# Nanobody recognition of a Haladaptatus HTH asnC-type domain-containing protein

Target sequence: MSNDTLDDVDRGILHLLQKDARSMTTTEMGEAVGVSASTVGNRLQRLENENIIKGYHPQIDYHNAEFPLRVLFICTAAIPRREELAERALAAENVVNVKEIMAGVENVHVEAVAPTREEVTGVGKALDEIGLDVMNEVLVKDEYVQPFDHFGQDEVSE

Starting nanobody: QWQLVESGGGLVQAGGSLRLSCTASGFIFNYRPMGWYRQTAGNEREWVAFILMFGSTKYADSVKGRFTISRDNAKNTVYLQMNSLKPEDTAVYYCAAAKNGGFVPYREDIAYWGQGTPVTVSS

Co-folded model of the target and the binder:
Amino acid sequence: MSNDTLDDVDRGILHLLQKDARSMTTTEMGEAVGVSASTVGNRLQRLENENIIKGYHPQIDYHNAEFPLRVLFICTAAIPRREELAERALAAENVVNVKEIMAGVENVHVEAVAPTREEVTGVGKALDEIGLDVMNEVLVKDEYVQPFDHFGQDEVSE
Amino acid sequence: QWQLVESGGGLVQAGGSLRLSCTASGFIFNYRPMGWYRQTAGNEREWVAFILMFGSTKYADSVKGRFTISRDNAKNTVYLQMNSLKPEDTAVYYCAAAKNGGFVPYREDIAYWGQGTPVTVSS
Repeated sequence: MSNDTLDDVDRGILHLLQKDARSMTTTEMGEAVGVSASTVGNRLQRLENENIIKGYHPQIDYHNAEFPLRVLFICTAAIPRREELAERALAAENVVNVKEIMAGVENVHVEAVAPTREEVTGVGKALDEIGLDVMNEVLVKDEYVQPFDHFGQDEVSE
Repeated sequence: QWQLVESGGGLVQAGGSLRLSCTASGFIFNYRPMGWYRQTAGNEREWVAFILMFGSTKYADSVKGRFTISRDNAKNTVYLQMNSLKPEDTAVYYCAAAKNGGFVPYREDIAYWGQGTPVTVSS
């Protein structure tokens, strides 16, 4: 019995999805966590509606997808406008990720992908026009990602 | 071997303009933050302006609105257009190339320095 927003079934579902979101069925997840497929379906809907699951997205190697320039723009926004400017930055062409950082400076990090230097320059200009103060531009060489394996691991084991 | 070669310095009257150029060789120019520092006698070098690898620019407060930095990657060249010059702009001007991922205002992040070009602004 849990006082959290997540219970053992929810955590087990999240664990399984972190490993294979594309191929896992509600029946398979239900068998793994000890509930019906219908229960898994209801839990998925709730996790999505509550924005615990924000979406399902493939990890893309942008270089191999013909976008070899992956650039991190390190920007400053005034704190009262940081959220607004981050949302505007996400809407800019070629932008694939925006992070708000809890800091007074260098507090909006914008990642963009582009096939040419000219398009990257265009992103920098768009960020400036939005009102972000572009402090640095860094070429991203590689990214390594690992799911959080400890999330609900005990919930699916036998 | 690497080189940074400045040109365009000289003597100018107050209110005048100069355009400094810095041509790079021996390293990959396109991915480096580039900038200008200046130094007066008896003082440490101070940064003046920098331009990031994809064209975003920054200026020291003392030169904002008067100086413009730009780069031409096809020519491996960075420029400093200096307008409305004042006697306090008198200094030796140094081209600087930062380390990859470096920040030009941090002197320890500068990988390469030019030899300097003197600028004298007479009243």

The site on the target, an HTH asnC-type domain-containing protein from Haladaptatus, combined helical residues R117, V120 and T121 with strand residues, namely V71 and much of the stretch from D133 to L139. The starting nanobody met this surface mainly through its second complementarity-determining region (CDR2), with help from CDR1. Numbering is sequential along each chain and follows no antibody scheme.

All structures and binding outcomes here were predicted by computation, and none came from an assay. Each mutant was built on and compared with the template, the best design up to that point.

## 1. L52->E

In CDR2, L52 lay against target N136 and E137. Replacing it with glutamate was predicted to impair binding, and the starting design remained the template. The mutant could not be placed on the target with confidence. A carboxylate beside target E137 would probably be repelled, and the compact nonpolar surface of leucine would be lost.

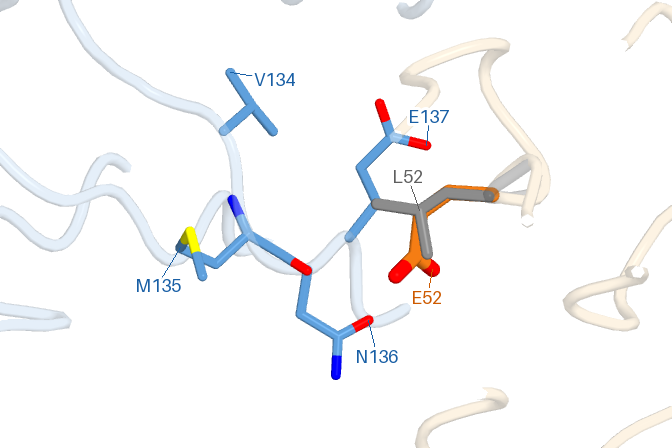
L52->E laid onto the template's pose, with the old side chain gray, the new one orange and target V134, M135, N136 and E137 blue. In every panel, a dashed line is a polar contact in that particular model; the text follows the consensus of the predictions, so the two can differ.

## 2. G55->W

Tryptophan replaced G55, a CDR2 residue that only grazed target E137. The mutant underperformed in silico and was set aside. No reliable binding mode emerged. The indole may have been too large for the space, or the loop may have needed backbone angles that glycine adopts most easily.

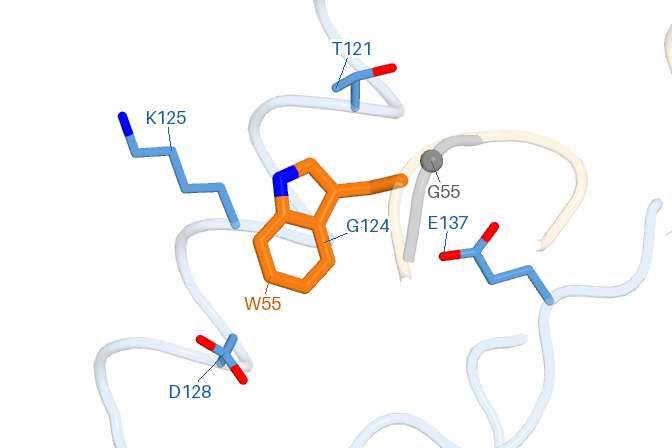
G55->W, shown with target T121, G124, K125, D128 and E137.

## 3. F54->G

The ring of F54 in CDR2 sat among target V71, R117, V120 and E137, and the residue made backbone hydrogen bonds with T121 and E137. With glycine in its place, predicted affinity decreased, so phenylalanine stayed. The modelled complex became uncertain, plausibly because the ring had filled the space between helix and strands.

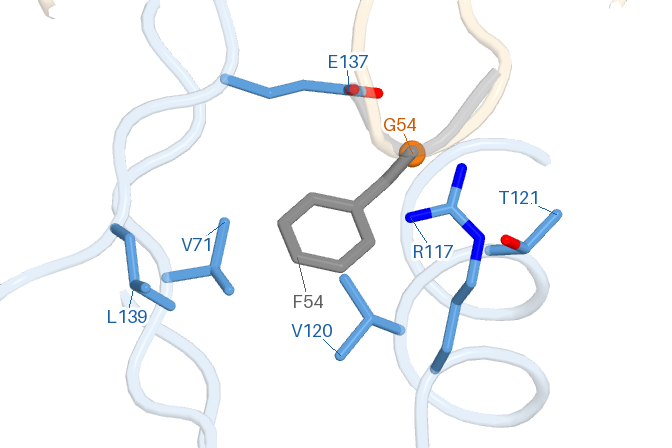
F54->G laid onto the template's pose, with target V71, R117, V120, T121, E137 and L139.

## 4. Y31->D

In CDR1, Y31 rested on target L139. Its substitution by aspartate was computed to be favorable, and this mutant became the template. D31 held no persistent contact with the target, but F103 in CDR3 now leaned on target M135. The local contacts did not explain the gain. Removing the ring may have let the nanobody settle differently, and a negative charge may have suited the neighborhood of target R117.

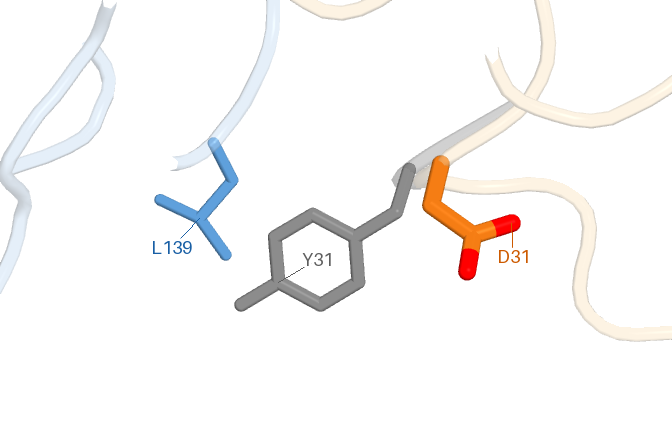
Y31->D, shown with target L139.

## 5. M53->Y

M53 of CDR2, which made a backbone hydrogen bond with target R117, was changed to tyrosine. By the model, the mutant was far less likely to bind, and methionine was kept. No dependable pose was found. Since a backbone bond requires no particular side chain, the likelier difficulty was fitting a broad, rigid ring where a flexible chain had been.

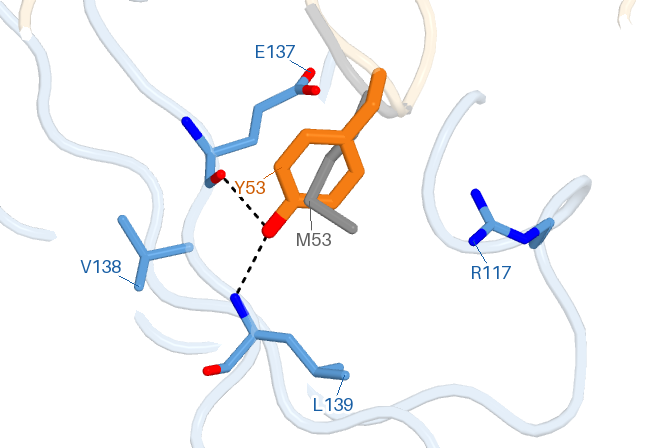
M53->Y, shown with target R117, E137, V138 and L139.

## 6. P105->N

Asparagine replaced P105, a CDR3 residue with no lasting target contact. Predicted affinity increased greatly, and the substitution joined Y31->D in the template.

N105 itself only brushed target M135. Elsewhere, binder F50 came to lie against M135, and binder L52 against target V134 and M135, while backbone hydrogen bonds from binder N30 to target R117 and from binder S56 to target E137 were lost. The benefit was probably indirect: releasing proline's constraint on the backbone may have allowed a better fit along the target strand.

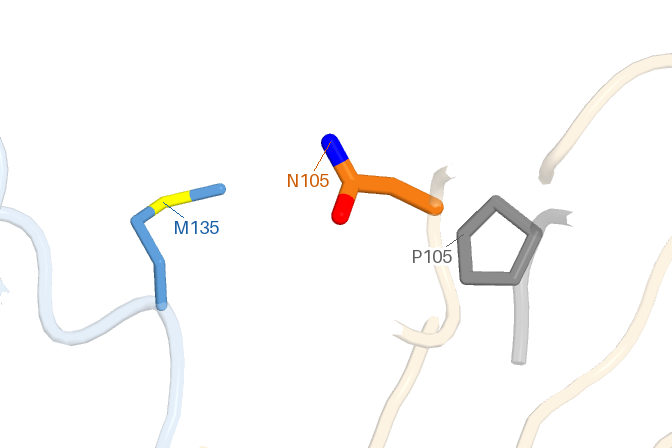
P105->N, shown with target M135.

## 7. F54->H

Binder F54 now touched target L139 as well as V71, R117, V120 and E137, and retained its backbone bonds with T121 and E137. Histidine at this position was predicted to impair binding severely, leaving the template unchanged. The mutant had no convincing placement. Together with the glycine result, this suggested a need for a large nonpolar surface, which the smaller, polar imidazole could not supply despite being aromatic.

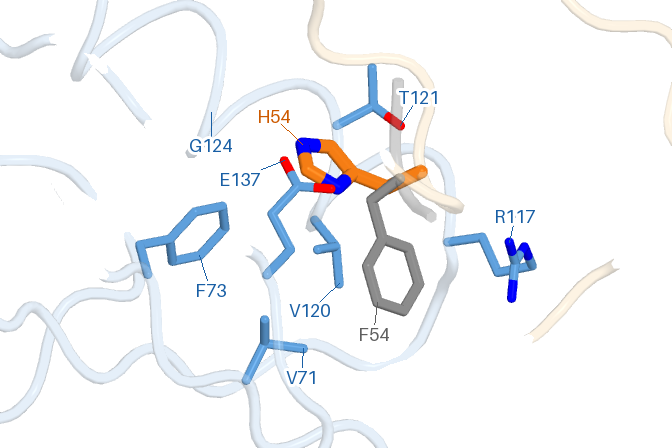
F54->H laid onto the template's pose, with target V71, F73, R117, V120, T121, G124 and E137.

## 8. S56->F

S56 in CDR2 lay against target V134 and hydrogen-bonded to E137. Its substitution by phenylalanine was computed to be unfavorable and was not carried forward. The ring reached target G124, D128 and V134, and binder Y106 gained contact with target M135. However, the serine's hydrogen bond disappeared, binder F50 left M135, and binder L52 left V134 and M135. The added bulk apparently disturbed better interactions than it created.

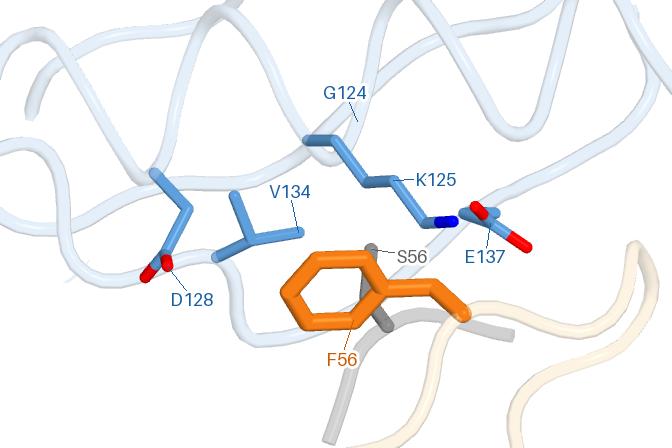
S56->F, shown with target G124, K125, D128, V134 and E137.

## 9. Y106->R

The nanobody's Y106, in CDR3, rested against and hydrogen-bonded to E106, a target loop residue that happened to share its number. Arginine left predicted affinity about the same, and the template kept tyrosine. R106 formed a salt bridge with target E106. The ion pair may simply have matched the interactions it replaced, since pairing charges carries a cost in lost hydration.

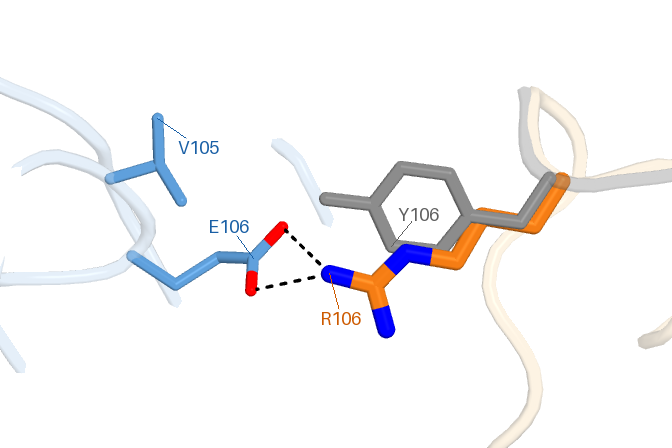
Binder Y106->R, shown with target V105 and E106.

## 10. M53->L

Leucine replaced binder M53, which by now touched target L139 in addition to its backbone bond with R117. The mutant performed on a par with the template in silico and was not adopted. L53 made backbone hydrogen bonds with target R117 and E137 but lacked the L139 contact. Set beside the tyrosine result, this suggested that the position accepted aliphatic chains of moderate size.

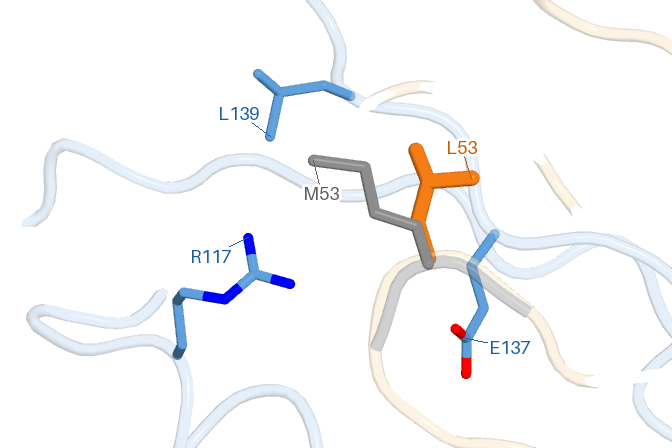
M53->L, shown with target R117, E137 and L139.

## 11. P33->N

P33 in CDR1 made only glancing contact with target N136. Asparagine here was predicted to improve binding, and the mutant became the template. N33 hydrogen-bonded to target N136 and to the backbone of E137. Binder N30 regained its backbone bond with target R117, binder D31 met target L139, and binder M53 met target E137, although binder L52 withdrew from target V134 and M135. The amide probably helped by satisfying polar groups on the strand that proline's ring could not.

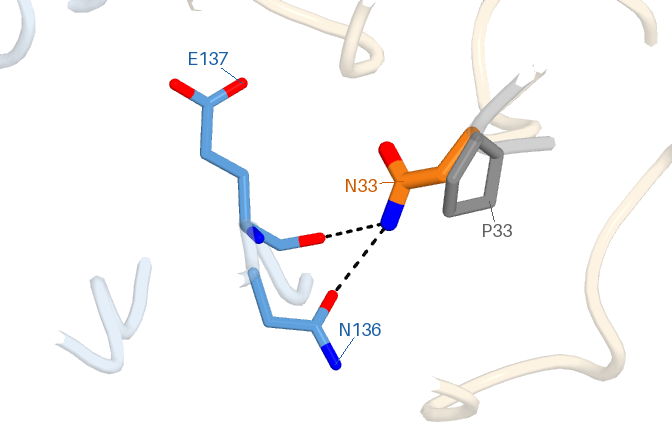
P33->N, shown with target N136 and E137.

## 12. F103->Y

F103 of CDR3, nestled among target I74, E106, M135 and N136, was changed to tyrosine. The substitution was computed to be roughly neutral, so phenylalanine remained. Y103 kept the same partners, while binder Y106 no longer packed against target E106. The shared aromatic ring seemed to do the work, with no net benefit from the hydroxyl.

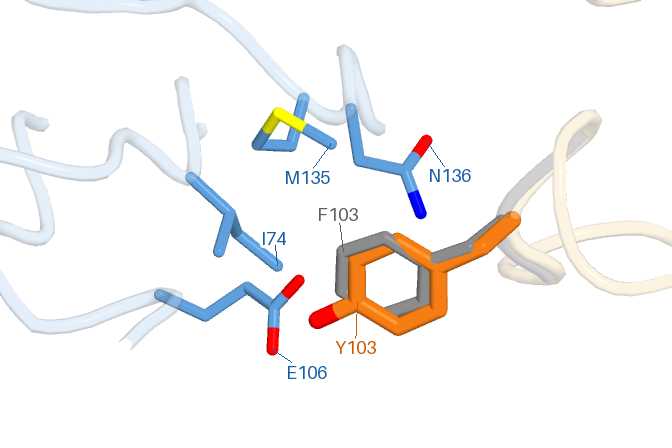
F103->Y, shown with target I74, E106, M135 and N136.

## 13. N30->W

In CDR1, N30 engaged target R117 through a backbone hydrogen bond. The tryptophan mutant was about as likely to bind, by the model, and the template stood. W30 spread over target R117 and L139 without that bond, and a salt bridge that the template made between binder D31 and target R117 was lost. New packing and lost polar interactions may have cancelled out.

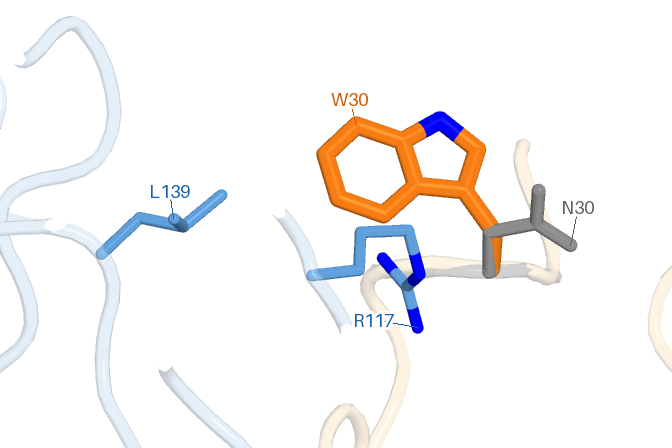
N30->W, shown with target R117 and L139.

## 14. L52->Y

Tyrosine replaced binder L52, which still lay against target N136 and E137. This mutant underperformed in silico by a wide margin, and leucine was retained. Its position on the target could not be assigned reliably. Taken with the glutamate result, this pointed to a confined space suited to a compact nonpolar chain, with little tolerance for charge or extra bulk.

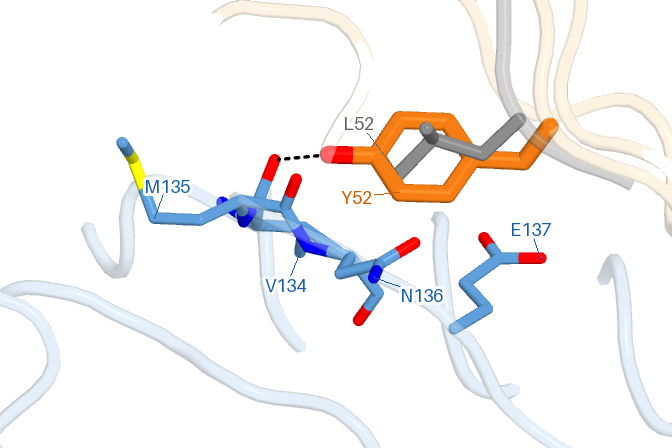
L52->Y, shown with target V134, M135, N136 and E137.

## 15. N30->Y

Binder N30, with its backbone bond to target R117, was changed to tyrosine. Predicted affinity was essentially unchanged, and asparagine stayed. Y30 preserved the bond and also leaned on R117. As with tryptophan, added aromatic contact brought no evident gain, perhaps because the position lay at the exposed rim of the interface.

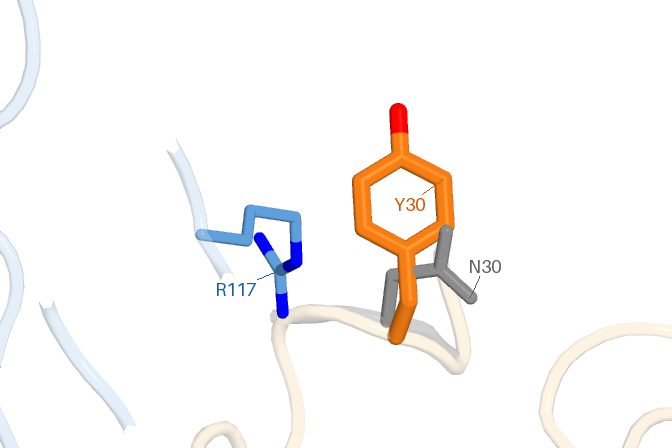
N30->Y, shown with target R117.

## 16. Y106->N

Asparagine replaced binder Y106, which touched and hydrogen-bonded to target E106. The substitution was predicted neither to improve nor to impair binding appreciably, and the template was kept. N106 had no stable target contact. Because tyrosine, arginine and asparagine fared alike, this position's link to the target loop probably contributed little.

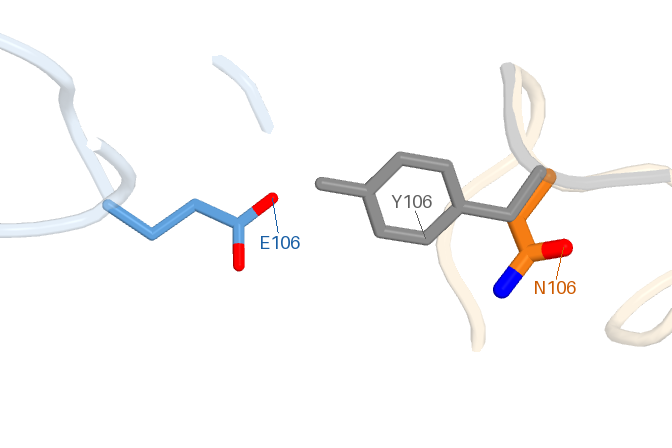
Binder Y106->N, shown with target E106.

## The resulting design

The best design was mutant 11, carrying Y31->D + P33->N + P105->N. It far outperformed the starting nanobody in silico, and its interface was predicted with confidence.

Final sequence: QWQLVESGGGLVQAGGSLRLSCTASGFIFNDRNMGWYRQTAGNEREWVAFILMFGSTKYADSVKGRFTISRDNAKNTVYLQMNSLKPEDTAVYYCAAAKNGGFVNYREDIAYWGQGTPVTVSS

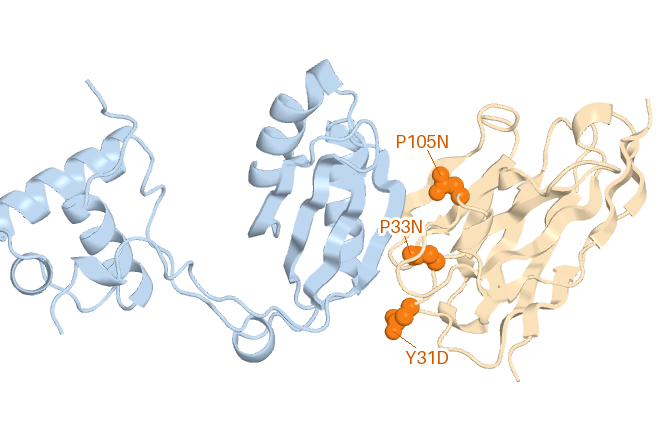
The whole final complex, with the target pale blue, the binder pale orange and the side chains of Y31->D + P33->N + P105->N as orange spheres.

## What the predictions favored

The predictions favored a nonpolar CDR2 core, with phenylalanine at binder position 54 between the target's helix and strands, leucine at 52, and methionine or leucine at 53. Small residues were preferred beside it: glycine at 55 and a hydrogen-bonding serine at 56. Asparagine at 33 suited the polar groups of target N136 and E137. Aspartate was favored at 31, where it ultimately paired with target R117, and asparagine was strongly favored over proline at 105, probably for reasons of loop shape.

The modelled interface also drew on an aromatic ring at binder position 103, either phenylalanine or tyrosine. Binder F50 and K58 lay against target M135, K58 formed a salt bridge with target D133, and binder G101 and G102 made backbone hydrogen bonds with target N136, although these residues were never varied. Binder positions 30 and 106 tolerated every substitution tried without gaining from any.

By the model, the features to avoid in the binder were bulky aromatic rings at 52, 53, 55 and 56, a negative charge at 52, and a smaller or more polar residue at 54.